# Mutations in a nanobody designed against a bacterial Dabb family protein

## Starting design

The starting design is a 121-residue nanobody (VHH) modelled against a helical surface of its target, a bacterial Dabb family protein. All structures and binding outcomes here are computed predictions, not assay measurements.

Target sequence: MFRHCVMFKWADDASDEAKAAVAAGLDELAKMDCVGSFKHGADAGLRDDNYDYVAVADFDSIAAYRTYATDPGHLEMIANVIRPAISSRVAVQYHYDG

Starting nanobody sequence: QVQLQESGGGLVQAGGSLRLSCTTSGFTSKFYRNSWFRQAPGEEREFVGAIIAAVGLTDYADSVKGRFTISRDNAKNTFYLQMNSLKTEDTAVYYCARSYYEDGGDLPTVWGQGTQVTVSS

Numbering is sequential along each chain, not by an antibody scheme. Residues belong to the binder unless identified as the target's.

In the first binding loop, CDR1, Phe31 lies against target Gly25, Glu28, Leu29, Gly73, Glu76 and Met77 and makes a backbone hydrogen bond to target Asn80. Ser29 hydrogen-bonds to target Glu76, while Lys30 forms a salt bridge with target Glu28, close to the like charge of target Lys31.

In CDR2, Ile52 meets target Asn80 and Val81, Val55 covers target Ala21 and Ala24, and Leu57 rests on target Glu17, Ala18 and Ala21. In CDR3, Arg98 forms a salt bridge with target Glu76, and Tyr101 lies on target Pro84 with a backbone hydrogen bond to target Asn80.

## Arg33 to His

Arg33 to His is flagged for a predicted loss of affinity. Arg33 only grazes target Asn80, yet the mutant cannot be placed reliably on the target. Histidine's shorter reach or weaker charge may matter, but so light a contact explains little. The starting sequence remains the working design.

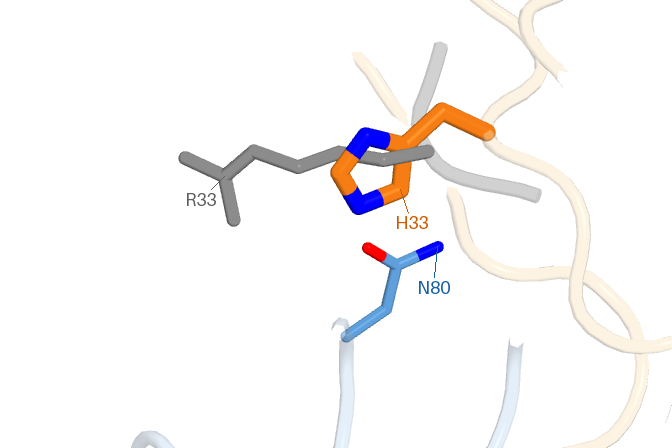
Arg33 to His beside target Asn80, with the old side chain in gray, the new one in orange and target residues in blue. Each close-up shows one of several predicted models, with close polar atoms joined by dashes; some don't hold up in repeat predictions, and the text doesn't count them.

## Arg98 to Gly, Ser99 to Tyr and Tyr100 to Leu

These CDR3 mutations are expected to weaken binding. Glycine cannot form Arg98's salt bridge with target Glu76, whereas Ser99 and Tyr100 have only marginal contacts to lose. No dependable pose emerges to distinguish lost charge from altered loop shape, and the mutant is dropped.

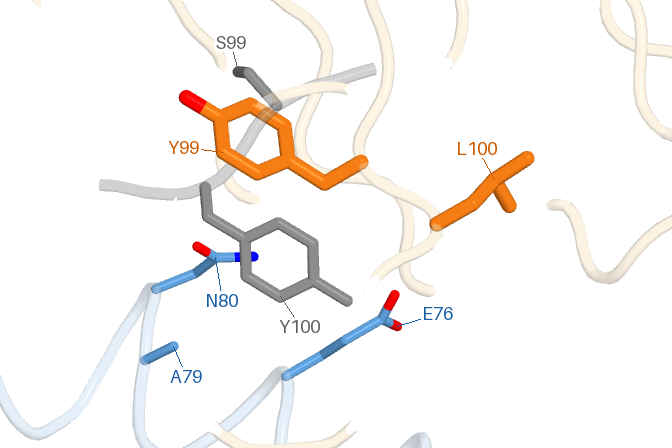
Ser99 to Tyr and Tyr100 to Leu, overlaid on the earlier pose near target Glu76, Ala79 and Asn80.

## Thr28 to Ser, Ile52 to Val and Tyr100 to Arg

This mutant's complex is predicted to be tighter than the working design's. The smaller Val52 keeps contact with target Asn80 but leaves target Val81. Position 28 stays free of the target, and Arg100 only brushes target Asn80. Lys30 no longer sits close to target Lys31, which may ease repulsion, although no single mutation can take the credit. All three are carried forward.

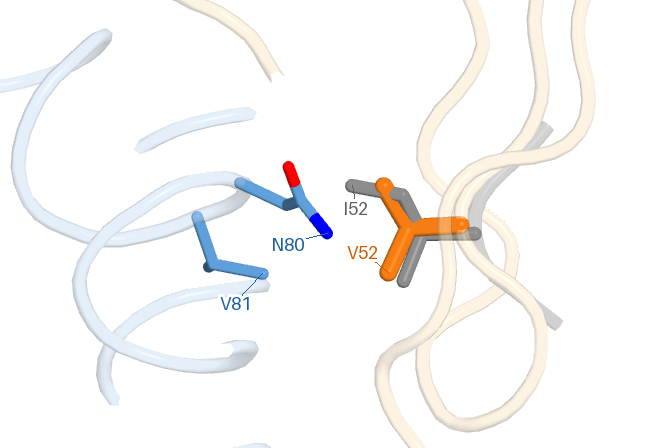
Ile52 to Val beside target Asn80 and Val81.

## Arg33 to Lys, Val55 to Ala and Arg98 to Tyr

The binder bearing these mutations is predicted to engage the target far less tightly than the working design. Its placement is uncertain, including whether Lys33 inherits the contact with target Asn80. Alanine offers less nonpolar surface to target Ala21 and Ala24, and tyrosine lacks the charge that pairs Arg98 with target Glu76. Either could contribute, and the set is discarded.

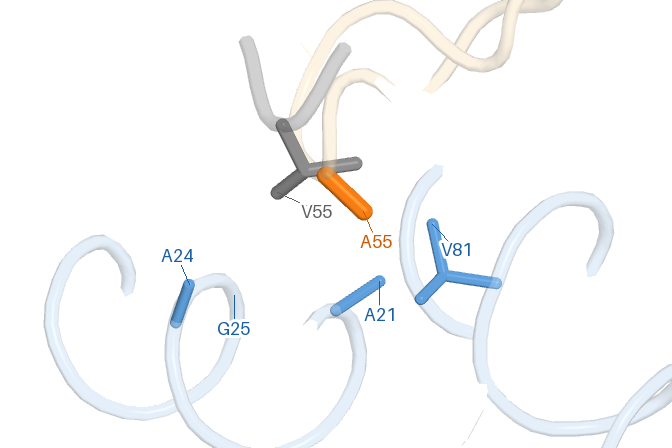
Val55 to Ala, overlaid on the earlier pose near target Ala21, Ala24, Gly25 and Val81.

## Lys30 to Ser, Arg33 to Lys and Asp106 to Ile

This combination is flagged for a predicted gain in affinity. Lys33 rests on target Asn80 as the arginine does, and position 106 makes no stable contact before or after. Ser30 gives up the salt bridge to target Glu28. At target Glu76, Tyr32 gains packing while Ser29's hydrogen bond and Arg98's salt bridge disappear. The contacts do not readily explain the gain, but suggest that those polar links are dispensable. This mutant becomes the working design.

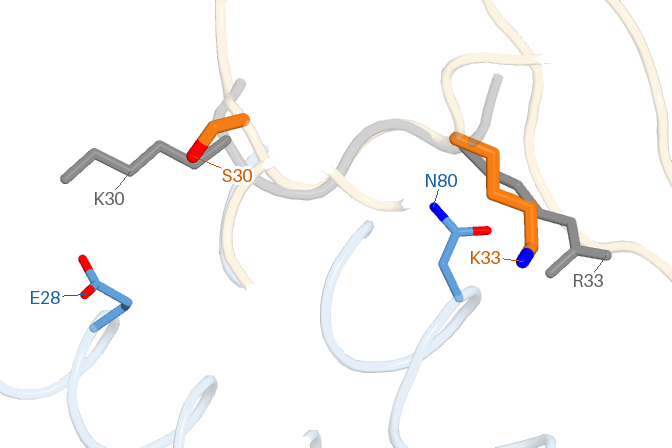
Arg33 to Lys and Lys30 to Ser with target Glu28 and Asn80.

## Leu57 to His

Leu57 to His is expected to weaken binding greatly. Histidine keeps leucine's contacts with target Glu17 and Ala21 and adds target Ala18. Ser29 and Arg98 regain their links to target Glu76, where Tyr32 trades packing for a backbone hydrogen bond. Added contacts need not be favorable overall: a polar ring plausibly suits this alanine-rich surface less well than leucine, which is retained.

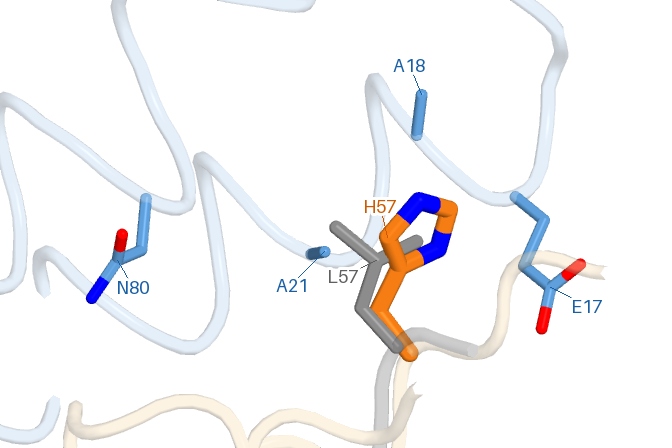
Leu57 to His with target Glu17, Ala18, Ala21 and Asn80.

## Tyr32 to Arg, Lys33 to Leu and Arg100 to Lys

The complex with this mutant is computed to be much weaker than with the working design. Arg32 adds a salt bridge to target Glu76, but Lys100 loses the one that Arg100 now makes there. Leu33 scarcely reaches target Asn80, and Tyr101 exchanges its backbone hydrogen bond to that residue for packing. A looser hold on the asparagine may contribute. None of these mutations is kept.

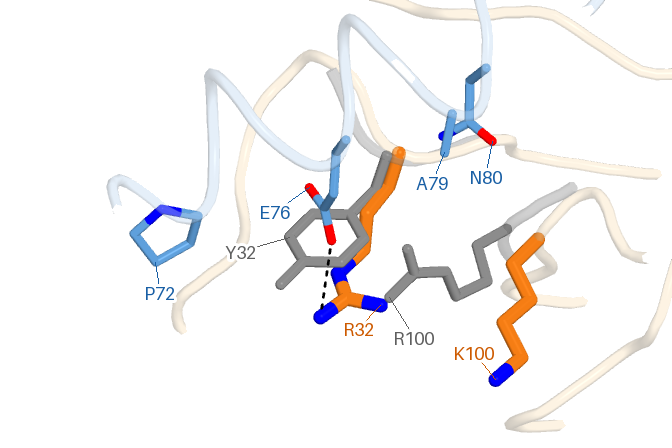
Tyr32 to Arg and Arg100 to Lys near target Pro72, Glu76, Ala79 and Asn80.

## Phe31 to Leu, Tyr32 to Asn and Lys33 to Thr

With these mutations, the binder is predicted to hold the target far less tightly than the working design does. No reliable pose is found. Smaller side chains replace Phe31 across its broad patch, Tyr32 at target Glu76 and Lys33 at target Asn80, probably eroding the fit of CDR1. The working design is unchanged.

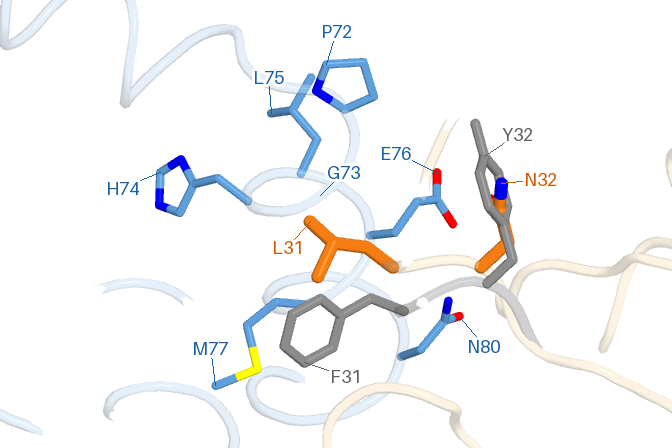
Phe31 to Leu and Tyr32 to Asn, overlaid on the earlier pose near target Pro72 through Met77 and Asn80.

## Ser28 to Asp, Arg100 to Pro and Asp103 to Gly

This set is flagged for a large predicted loss of affinity. Ser28 only skims target Pro72 and Asp103 has no lasting contact, but replacing Arg100 removes a salt bridge to target Glu76. Rigid proline and flexible glycine could also reshape CDR3, though the mutant's pose is too uncertain to tell. It is set aside.

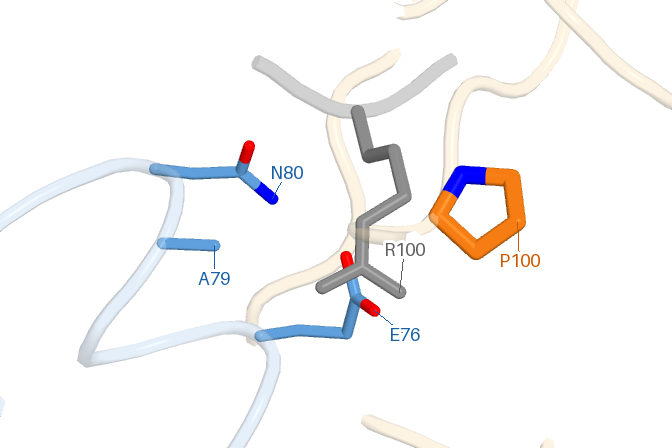
Arg100 to Pro, overlaid on the earlier pose near target Glu76, Ala79 and Asn80.

## Tyr32 to Lys, Lys33 to Gln and Val55 to Phe

Together, these mutations are expected to weaken binding sharply. They replace the side chains resting on target Glu76 and Asn80 and put a bulky ring where valine fits against target Ala21 and Ala24. Crowding is plausible, but there is no trustworthy pose to confirm it. The mutant is not adopted.

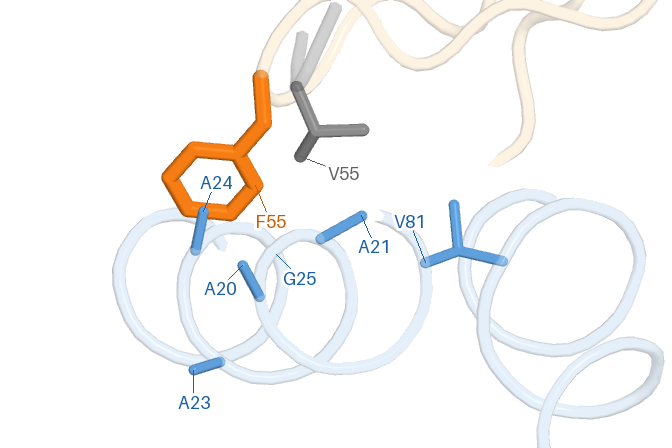
Val55 to Phe, overlaid on the earlier pose near target Ala21, Ala24, Gly25 and Val81.

## Leu107 to Arg

The Leu107 to Arg complex is predicted to be tighter than that of the working design. Neither side chain at this CDR3 position makes steady contact with the target. Elsewhere, Ser28 and Ser29 settle against target Pro72, and Arg100 gains packing with target Ala79. The effect therefore appears indirect, perhaps through loop positioning. Arg107 joins the working design.

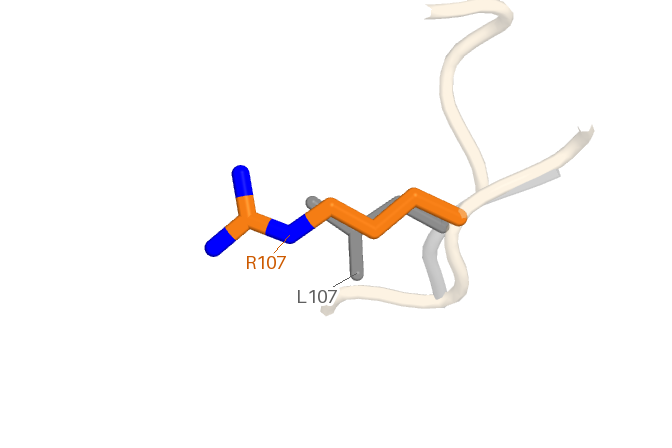
Leu107 to Arg, with no target residue close enough to be drawn.

## Phe31 to Arg

The binder bearing Phe31 to Arg is predicted to engage the target much less tightly than the working design. Phe31 spans target Gly25, Glu28, Gly73, Glu76 and Met77, and the mutant has no well-defined placement. Despite the nearby glutamates, this patch seems to favor a flat, nonpolar ring, which can lie close over glycines, above a flexible, charged chain. Phe31 stays.

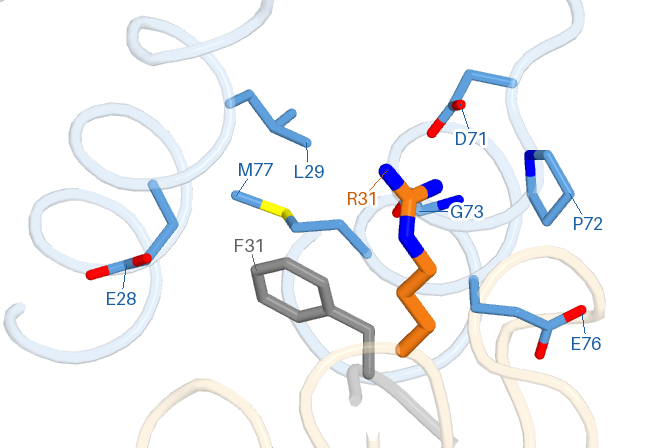
Phe31 to Arg, overlaid on the earlier pose near target Glu28, Leu29, Gly73, Glu76 and Met77.

## Ser28 to Ala, Val52 to Leu and Val55 to Phe

These mutations are flagged for a steep drop in predicted affinity. In the working design, Ser28 touches target Pro72, Val52 meets target Val81, and Val55 covers target Ala21 and Ala24. The mutant's contacts cannot be assigned reliably, but enlarging both valines may overfill the space between CDR2 and the helices. The set is rejected.

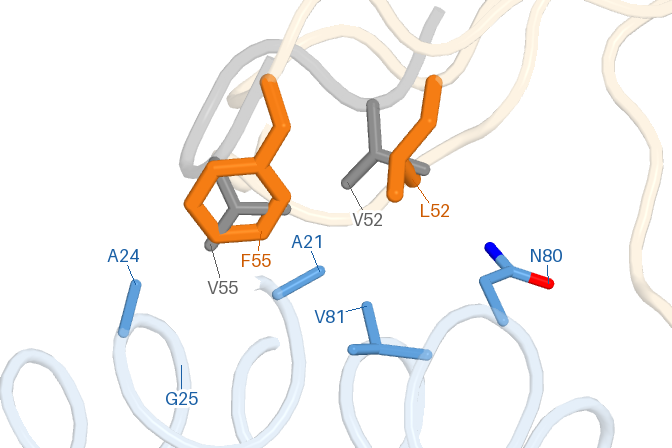
Val55 to Phe and Val52 to Leu with target Ala21, Ala24, Gly25, Asn80 and Val81.

## Tyr32 to Asn, Gly56 to Ser and Tyr101 to Phe

This combination is expected to weaken binding. Asn32 replaces packing against target Glu76 with a hydrogen bond, and position 56 stays out of contact. Phe101 preserves tyrosine's contacts and adds target Arg83. Phe27 takes over from Ser28 and Ser29 at target Pro72, while Phe31 leaves target Gly73. The shift in CDR1 may outweigh the added CDR3 contact, and the working design stands.

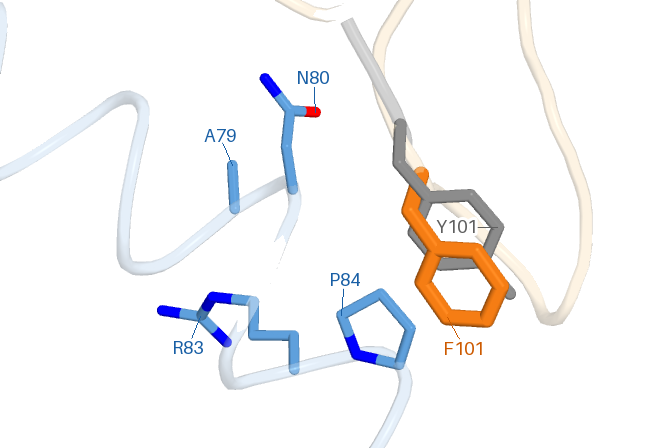
Tyr101 to Phe beside target Ala79, Asn80, Arg83 and Pro84.

## Ser28 to Asp, Tyr32 to Arg and Ser99 to Val

This mutant's complex is modelled as far weaker than the working design's. Arg32 forms a salt bridge with target Glu76 in place of tyrosine's packing, while Arg100 loses both its bridge and its packing there. Positions 28 and 29 leave target Pro72, Ser29 hydrogen-bonds to target Glu76, and position 99 remains peripheral. The arginines may compete for the same glutamate. The mutations are dropped.

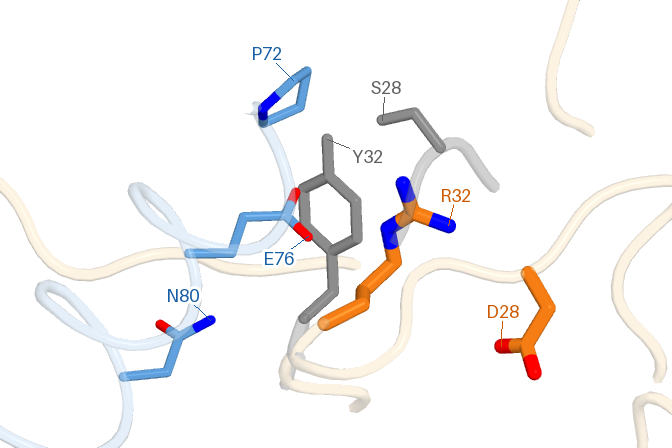
Tyr32 to Arg and Ser28 to Asp with target Pro72, Glu76 and Asn80.

## Ser29 to Phe, Gly56 to Arg and Thr58 to Ser

The binder with these mutations is expected to bind far less tightly than the working design. None of the new side chains makes a stable target contact. Positions 28 and 29 lose target Pro72, Val52 loses target Val81, and Arg100 no longer packs against target Glu76. Such scattered losses suggest a shift in how the binder sits. The mutant is not carried forward.

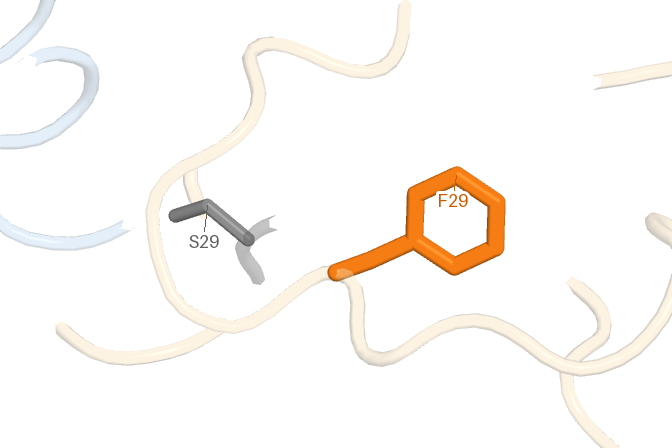
Ser29 to Phe, with the old binder overlaid on the new pose and no target residue near enough to draw.

## Ser28 to Phe, Val55 to Leu and Arg100 to Leu

This mutant is flagged for a large loss of predicted affinity. Larger side chains replace Ser28 at target Pro72 and Val55 at target Ala21 and Ala24, while Leu100 cannot form a salt bridge with target Glu76. Without a dependable pose, crowding and lost charge both remain possible causes. The working design is retained.

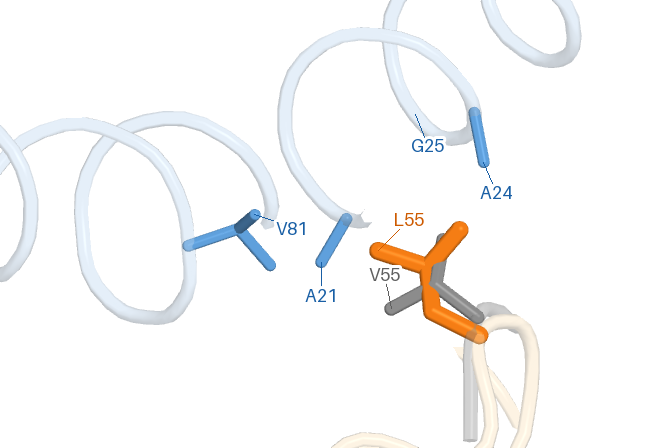
Val55 to Leu, overlaid on the earlier pose near target Ala21, Ala24, Gly25 and Val81.

## Tyr32 to Leu, Ala54 to Gly and Thr58 to Lys

These mutations are expected to weaken binding greatly. Leu32 still rests on target Glu76, Gly54 loses a faint contact with target Glu28, and position 58 remains free. Phe27 replaces Ser28 and Ser29 at target Pro72, Phe31 gains target Leu29, and Val52 leaves target Val81. These modest rearrangements do not explain the size of the loss. The set is discarded.

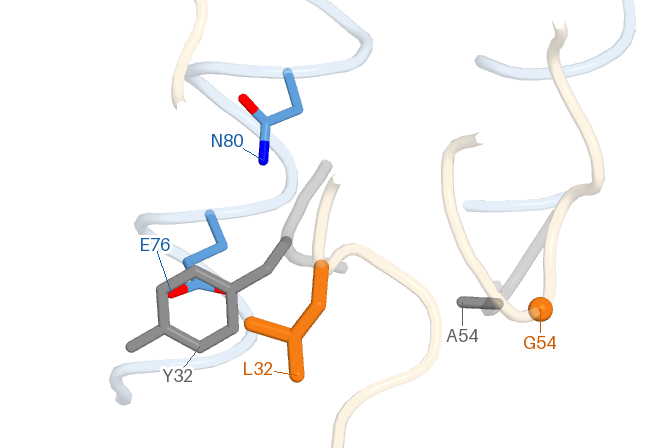
Tyr32 to Leu and Ala54 to Gly with target Glu76 and Asn80.

## Phe31 to Leu, Arg100 to Lys and Tyr101 to Arg

The complex with this mutant is predicted to be much weaker than with the working design. The mutations remove the aromatic rings over the target's glycine patch and Pro84, and shorten the side chain paired with target Glu76. Any of these could matter, and the mutant's placement is unresolved. None is kept.

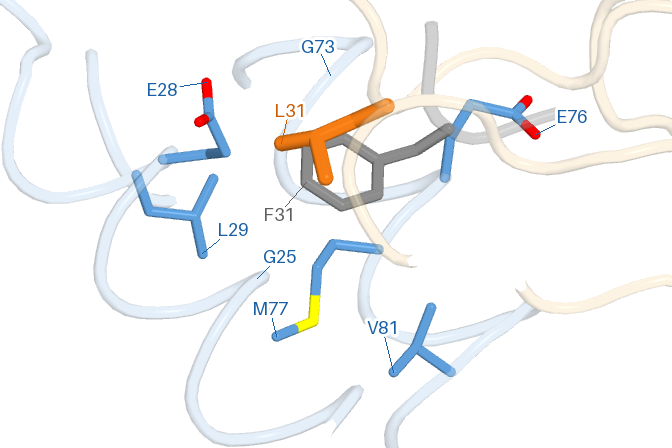
Phe31 to Leu among target Gly25, Glu28, Leu29, Gly73, Glu76, Met77 and Val81.

## Final design

The best design overall carries Thr28 to Ser, Lys30 to Ser, Arg33 to Lys, Ile52 to Val, Tyr100 to Arg, Asp106 to Ile and Leu107 to Arg. It is predicted to bind far better than the starting design, and its interface is modelled with confidence.

Final nanobody sequence: QVQLQESGGGLVQAGGSLRLSCTTSGFSSSFYKNSWFRQAPGEEREFVGAIVAAVGLTDYADSVKGRFTISRDNAKNTFYLQMNSLKTEDTAVYYCARSRYEDGGIRPTVWGQGTQVTVSS

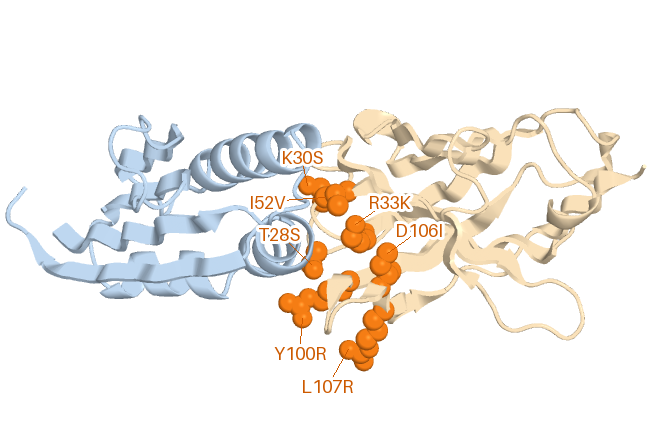
The whole final complex, with the target in pale blue, the binder in pale orange and side chains that differ from the start as orange spheres.

## What the predictions favor at this target

The predictions favor nonpolar side chains fitted closely to the target's helices. Single mutations support phenylalanine over arginine at binder position 31, against target Gly25, Gly73 and Met77, and leucine over histidine at 57, against target Ala21. Combined mutations suggest, less firmly, compact valines at 52 and 55 against target Val81, Ala21 and Ala24.

Around target Glu76 and Asn80, the favored arrangement has Tyr32 packing against the glutamate, Arg100 pairing with its charge, and a long, basic side chain at 33 on the asparagine. Phe31 and Tyr101 make backbone hydrogen bonds to that asparagine, and Tyr101 also covers target Pro84. Small serines at 28 and 29 meet target Pro72, while Arg107 appears to help from outside the interface.

The predictions disfavor histidine at 33 or 57 and loss of the ring at 31. Resizing Val55 or replacing Tyr32 or Arg100 also looks best avoided, although those changes occur only in combinations. An added salt bridge or hydrogen bond is no assurance of better predicted binding when the surrounding packing is disturbed.